# Substitutions in a minibinder against a Nocardia DUF7264 domain-containing protein

A glutamate stood out on one strand of the target, a DUF7264 domain-containing protein from Nocardia, placing a negative charge beside a run of hydrophobic side chains. The starting 90-residue minibinder paired its fourth strand with the backbone there, and its first strand with another target strand. All structures and binding effects were computed rather than measured, and may be mistaken.

Target sequence: MTTTPLFDPPPVHTLPVSWHGDLIVDFQNVDPDSVDPENPDPLNYDAGVTAYLDIKTSPTPQRFTATIVDSIASIRVESTVADAFAKKTKWAFILSYPGTPSTEIVVANGEIARYDGDT

Starting binder, the first incumbent: SIPVPKPKNPKPLGLTADDIKKIILESKSPDEAIEKIARAIAKDFGISDDDIDINVDIELTINKDGTFRARIEVKRDGFSRIFEFPEQPL

Here is the predicted structure of the unmutated complex.
């Protein structure tokens, strides 16, 4: 009687970047109980929620704030920044619920893939 | 678009800012406060010594101006929940 959403794995995706290309990604909030899991129903992000894409660069991770409109959280990282992301750099997409304490939840994660050619 | 499932019933932390203030004020050192906070978190989430794959990471900052902030991360198998107490008076 101990399974909670805390321990459910978030989905894993690869985010593509290319030399001189912006990193552009949208994250759509969806109903986890959708009847058709291949076409999940969109849900608006809750009021007051903020969303971040964390790129686990070393030595200091970088955090990019999404622009939320309805069910879509949109992130754009300019190529001048994204060019420095190494292949296989881990990332996480995080929702922050306000409060004291605030609660941050990883809702998707994965690695950076580079399409610059090899290495 | 990448679909992300809406979190179901995110568990609020049962530990309040007042609880942390009490622990800080009763403790001989920041390290002792961190240890007491970790035990309180373990109790709140029902974490026992047998749960060797669950980690609690606490960053506690106590400032000379009488404020504190805290960041608590509870992790299992790479999945985590983070609780942030913003800088506030003791």
């Amino acid at each position: 009687m101990t399974t909670t959403p805390l321990f459910d794995p978030p989905p894993v995706h690869t985010l593509p970047v290319s030399w001189h290309g912006d990193l552009i990604v949208d994250f759509q909030n969806v109903d986890p109980d959708s009847v058709d899991p291949e076409n999940p129903d969109p849900l608006n992000y809750d009021a007051g929620v903020t969303a971040y894409l964390d790129i686990k660069t070393s030595p200091t991770p970088q955090r990019f704030t999404a622009t939320i409109v309805d069910s879509i959280a949109s992130i754009r990282v300019e190529s001048t920044v994204a060019d420095a992301f190494a292949k296989k750099t881990k990332w996480a997409f995080i929702l922050s619920y306000p409060g004291t304490p605030s609660t941050e939840i990883v809702v998707a994660n994965g690695e950076i893939a580079r399409y610059d050619g090899d290495t | 678009s990448i679909p992300v499932p809406k979190p179901k019933n995110p568990k609020p932390l049962g530990l309040t800012a007042d609880d942390i203030k009490k622990i800080i004020l009763e403790s001989k050192s920041p390290d002792e406060a961190i240890e007491k906070i970790a035990r309180a978190i373990a109790k709140d989430f029902g974490i026992s010594d047998d749960d060797i794959d669950i980690n609690v990471d606490i960053e506690l900052t106590i400032n000379k101006d009488g404020t504190f902030r805290a960041r608590i991360e509870v992790k299992r198998d790479g999945f985590s929940r983070i609780f942030e107490f913003p800088e506030q008076p003791l």

## Asparagine 9 to leucine

Changing binder asparagine 9 to leucine gave a predicted loss in binding. This loop residue had made no steady target contact, and the mutant could not be placed reliably, so contacts did not explain the loss.

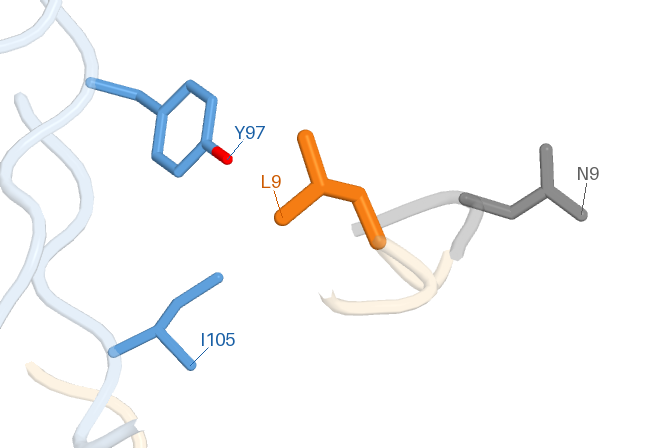
Asparagine 9 to leucine near target Tyr97 and Ile105, with the old side chain gray, the new one orange and target residues blue. Here and below, any dashes link polar atoms that lie close in one sampled model; the text follows the consensus of the predictions, so the two can differ.

## Serine 1 to asparagine, phenylalanine 45 to tryptophan, isoleucine 82 to glutamate

This mutant was modelled as an equivalent binder. Position 1 remained peripheral, and either aromatic ring at 45 rested on target Leu6. Glu82 kept the backbone hydrogen bond to target Glu104, despite bringing like charges together.

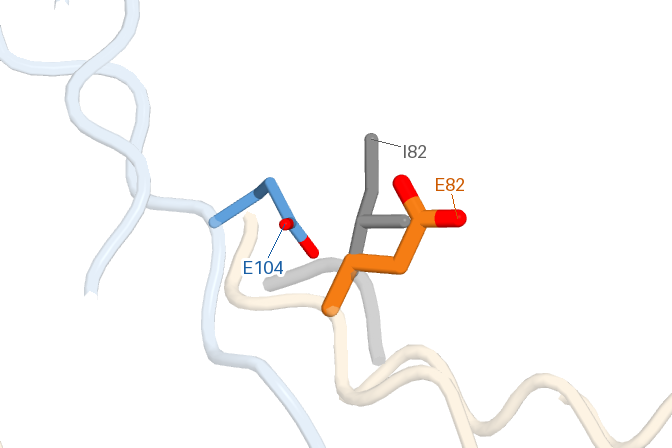
Isoleucine 82 to glutamate beside target Glu104.

## Phenylalanine 83 to glycine

Relative to the incumbent, the predicted effect was a reduction in binding. Phe83, on the fourth strand, had covered target Pro101 and Thr103. Glycine removed that surface and may have loosened the strand; no dependable complex emerged.

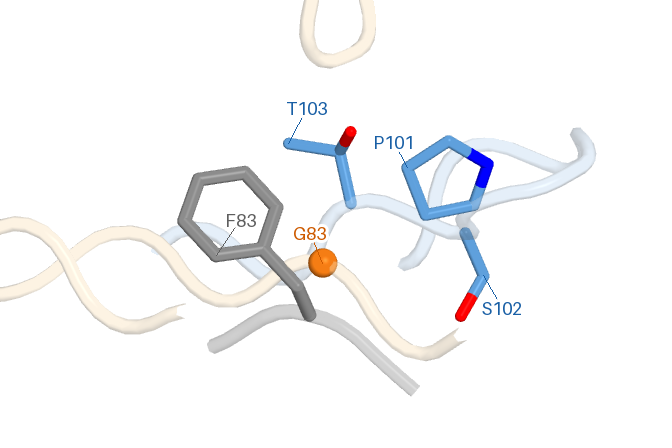
Phenylalanine 83 to glycine near target Pro101, Ser102 and Thr103.

## Valine 4 to tryptophan

This substitution registered a computed loss. Val4, on the first strand, had nestled against target Phe27 and Phe93 while its backbone paired with target Gln28 and Val30. The mutant's placement was uncertain, but the indole was plausibly too bulky.

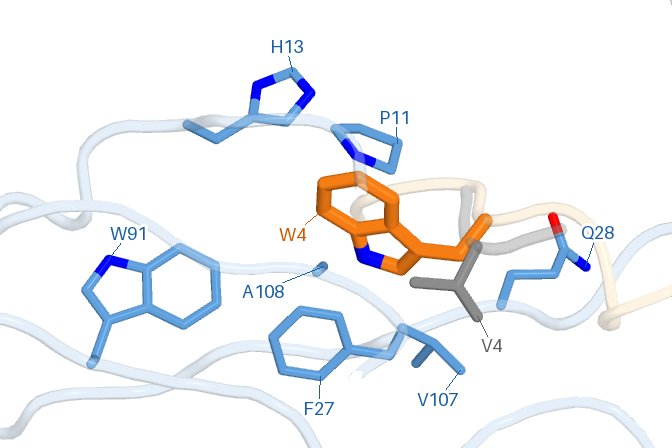
Valine 4 to tryptophan among target Pro11, Phe27, Trp91 and Val107.

## Arginine 81 to isoleucine

The mutant was predicted to be an improved binder and became the incumbent. Arg81 had lain against target Leu6 and Ile105; Ile81 met target Thr103 and Ile105, and binder Ser80 gained a backbone hydrogen bond to target Val106. A hydrophobic, β-branched residue probably favored longer strand pairing, although binder Phe85 lost contact with target Thr100.

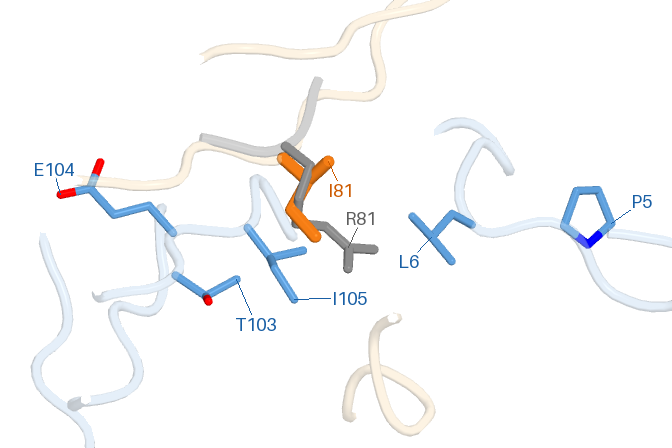
Arginine 81 to isoleucine near target Leu6, Thr103 and Ile105.

## Valine 4 to methionine, glutamate 84 to aspartate, phenylalanine 85 to asparagine

The combined effect was a large reduction in predicted binding. No reliable arrangement was found, and no single substitution could be blamed. Val4 had contacted target Phe27 and Phe93, Glu84 had hydrogen-bonded to target Ser102, and Phe85 had covered target Pro101.

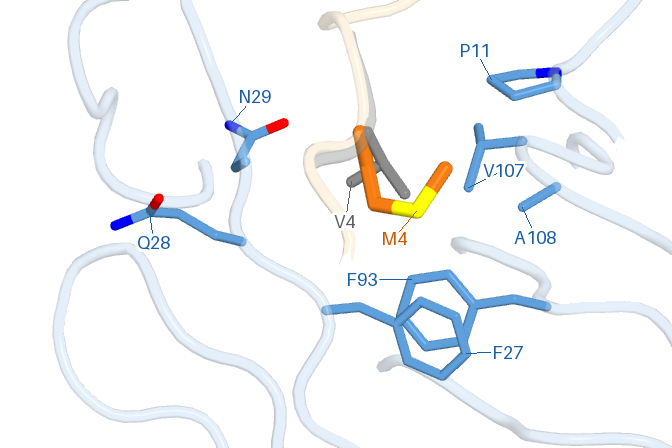
Valine 4 to methionine among target Phe27, Phe93 and Val107.

## Arginine 76 to alanine

The computed verdict was neutral. Arg76, on the third strand, had leaned on target Phe7, whereas alanine made no lasting contact, suggesting that this interaction was dispensable. The incumbent was retained.

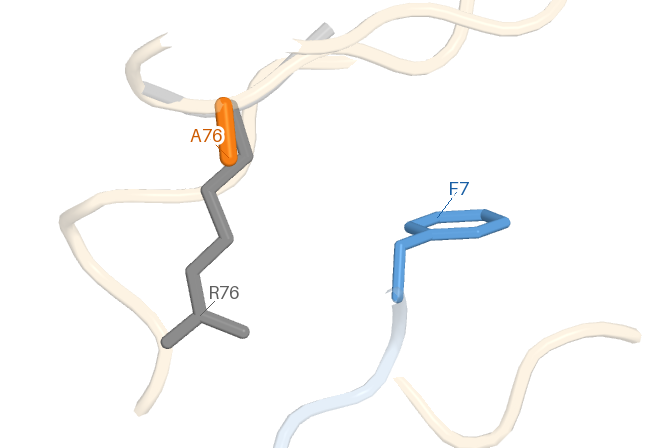
Arginine 76 to alanine beside target Phe7.

## Lysine 8 to leucine

This mutant was expected to bind about as well as the incumbent and was not kept. Lys8 had only grazed target Asp33, and leucine only grazed target Pro32. Binder Phe45 gained contact with target Phe7, without evident benefit.

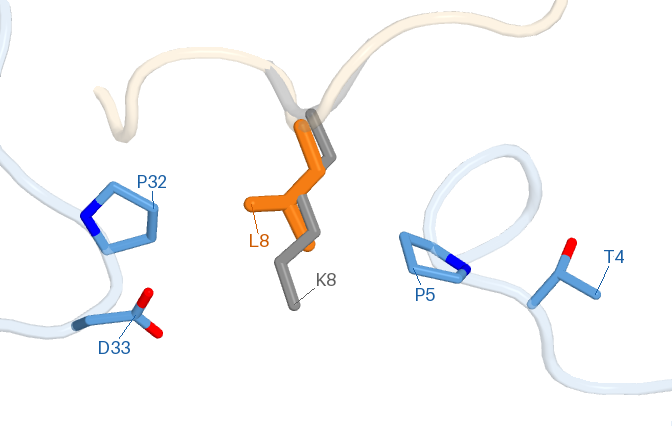
Lysine 8 to leucine near target Pro32 and Asp33.

## Phenylalanine 85 to lysine

Predicted binding fell sharply against the incumbent. Phe85 had rested on target Pro101, and the mutant lacked a credible bound position. Aromatic rings stack well on proline, an interaction that a flexible, charged lysine probably could not replace.

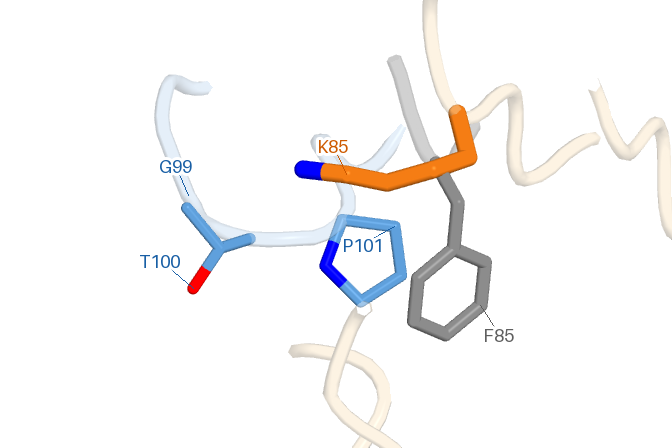
Phenylalanine 85 to lysine near target Thr100 and Pro101.

## Lysine 6 to methionine

This substitution was neutral in the prediction and was not adopted. Methionine gave up the salt bridge to target Asp46, kept the contacts with target Val30 and Leu43, and added packing and a hydrogen bond at target Asn29. These changes may have offset each other.

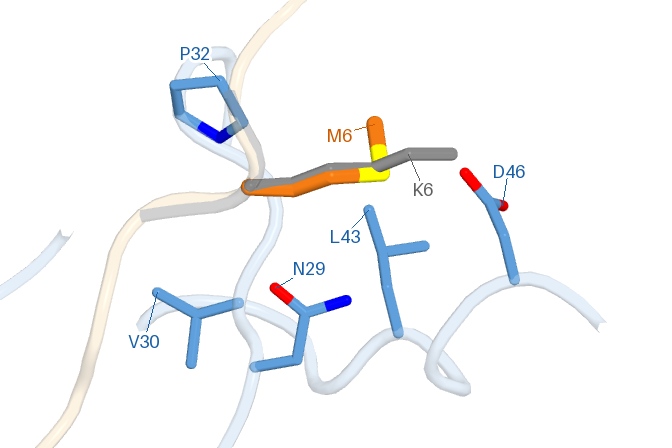
Lysine 6 to methionine among target Asn29, Leu43 and Asp46.

## Leucine 13 to valine, phenylalanine 79 to tryptophan, isoleucine 82 to arginine

The mutant was modelled as equivalent, leaving the incumbent in place. Val13 still touched target Pro101, while Trp79 kept target Phe7 and exchanged target Leu6 for Pro10 and Val106. Arg82 formed a salt bridge with target Glu104, yet the set brought no net advantage.

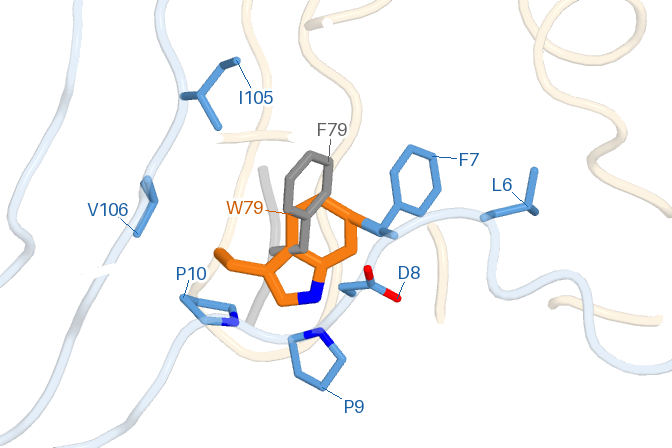
Phenylalanine 79 to tryptophan near target Leu6, Phe7, Pro10 and Val106.

## Phenylalanine 79 to isoleucine

The effect on predicted binding was neutral, and the incumbent stood. Isoleucine contacted target Pro10 instead of Leu6 and Phe7, suggesting that this target loop did not require an aromatic partner here.

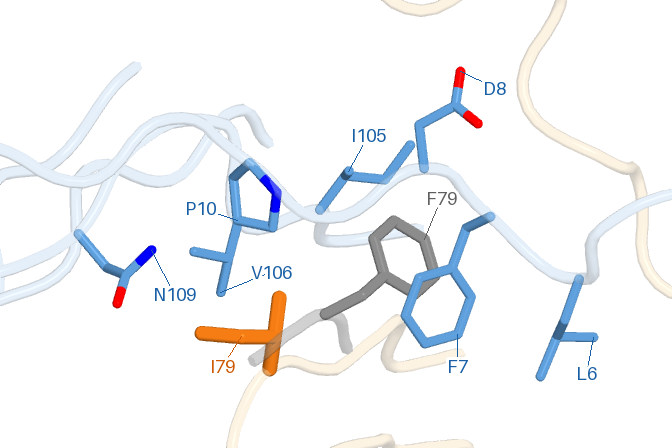
Phenylalanine 79 to isoleucine near target Leu6, Phe7 and Pro10.

## Valine 4 to isoleucine, proline 5 to arginine, lysine 8 to aspartate

These substitutions gave a neutral computed result and were not carried forward. Ile4, β-branched like valine, preserved the existing contacts and also reached target Asn29, Tyr45 and Val107. Arg5 lost proline's packing against target Pro11 and Pro32, and Asp8 had no stable partner. Gains and losses may have cancelled.

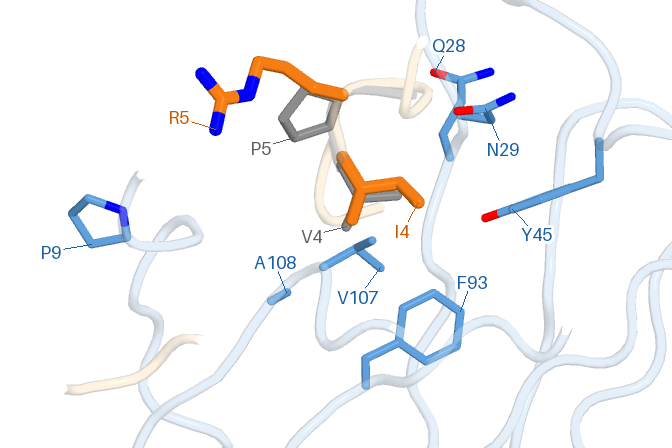
Valine 4 to isoleucine and proline 5 to arginine near target Asn29, Tyr45, Phe93 and Val107.

## Glutamate 84 to proline

This mutant was predicted to be a greatly improved binder and became the incumbent, retaining Ile81. Glu84 had hydrogen-bonded to target Ser102 but held its charge near target Glu104. Proline gave up that bonding and packed against the target glutamate instead. Relief of repulsion and a stiffer backbone could both have contributed. Elsewhere, binder Lys6 engaged target Asn29, and binder Pro7 reached target Tyr97.

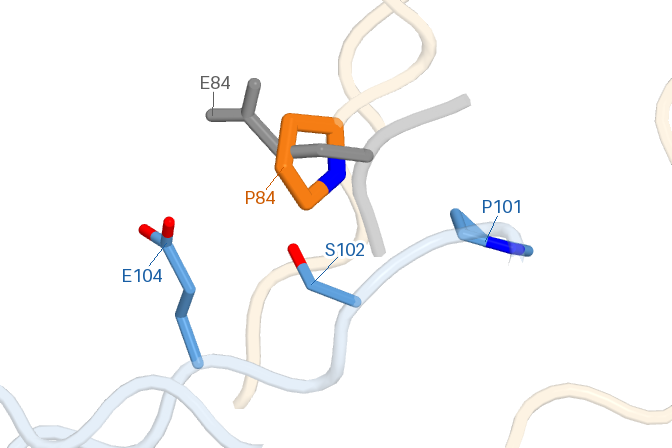
Glutamate 84 to proline near target Ser102 and Glu104.

## Proline 3 to tryptophan, valine 74 to isoleucine, phenylalanine 79 to glycine

The joint effect was an improvement in predicted binding, and all three substitutions entered the incumbent. Pro3 had touched only target Val30, whereas Trp3 also spread over target Gln28, Glu38 and Pro40. Neighboring Val4 gained target Asn29 and Tyr45. Ile74 and Gly79 both lost contact with target Phe7. The broad indole was a plausible source of the gain, but it was not tested alone.

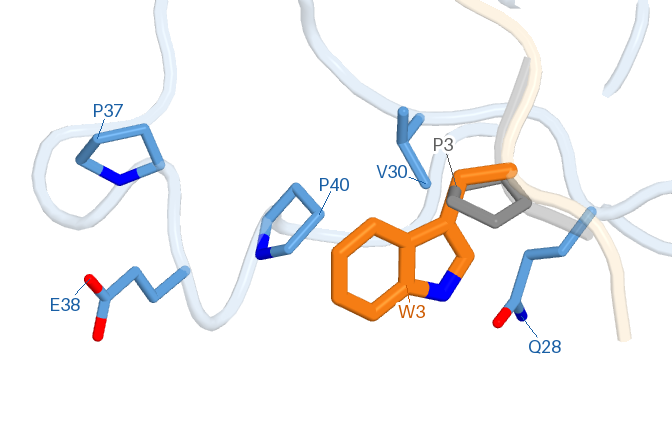
Proline 3 to tryptophan among target Gln28, Val30, Glu38 and Pro40.

## Tryptophan 3 to serine, valine 4 to leucine, proline 10 to lysine

The computed verdict was a loss, and the incumbent remained. Ser3 retained only target Val30. Leu4 kept its backbone pairing but traded target Asn29 and Tyr45 for Pro11 and Ala108, while Lys10 preserved contact with target Tyr97 and Ile105. Losing the indole may have mattered, though the contributions were not separable.

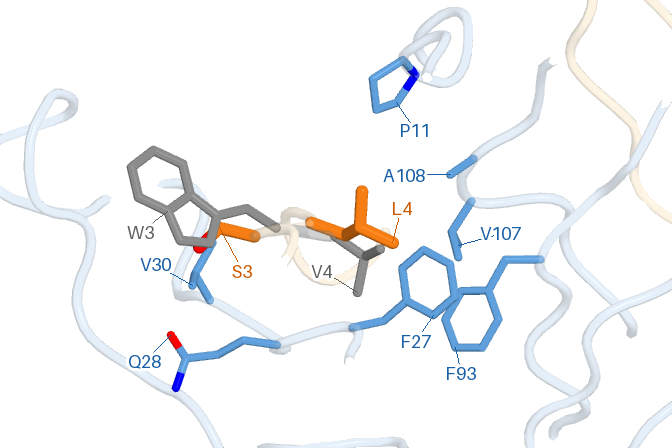
Valine 4 to leucine and tryptophan 3 to serine near target Phe27, Gln28, Val30 and Phe93.

## The resulting design

The best design combined proline 3 to tryptophan, valine 74 to isoleucine, phenylalanine 79 to glycine, arginine 81 to isoleucine and glutamate 84 to proline. It was predicted to bind far better than the starting binder, with a confidently modelled interface.

Final sequence: SIWVPKPKNPKPLGLTADDIKKIILESKSPDEAIEKIARAIAKDFGISDDDIDINVDIELTINKDGTFRARIEIKRDGGSIIFPFPEQPL

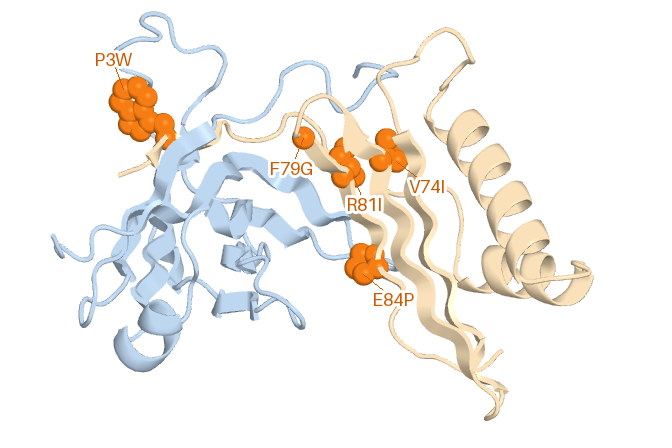
The final complex, with the target pale blue, the binder pale orange and substituted side chains as orange spheres.

## What the predictions favored

The predictions favored backbone pairing at two sites: binder residues 2 to 6 along target Asp26 to Val30, and binder residues 80 to 82 along target Glu104 to Val106.

At the first site, they preferred a compact, β-branched residue at binder position 4, against target Phe27 and Phe93. Tryptophan there was unfavorable, and methionine and leucine appeared only in losing combinations. A broad aromatic residue appeared to suit position 3, on evidence from combined substitutions.

At the second, they favored hydrophobic isoleucine at binder position 81, proline over glutamate at 84, and phenylalanines at 83 and 85 against target Pro101. Glycine at 83 and lysine at 85 were changes to avoid, as was leucine at loop position 9. Binder positions 8, 76, 79 and 82 tolerated varied side chains, and salt bridges from positions 6 and 82 offered no clear predicted advantage.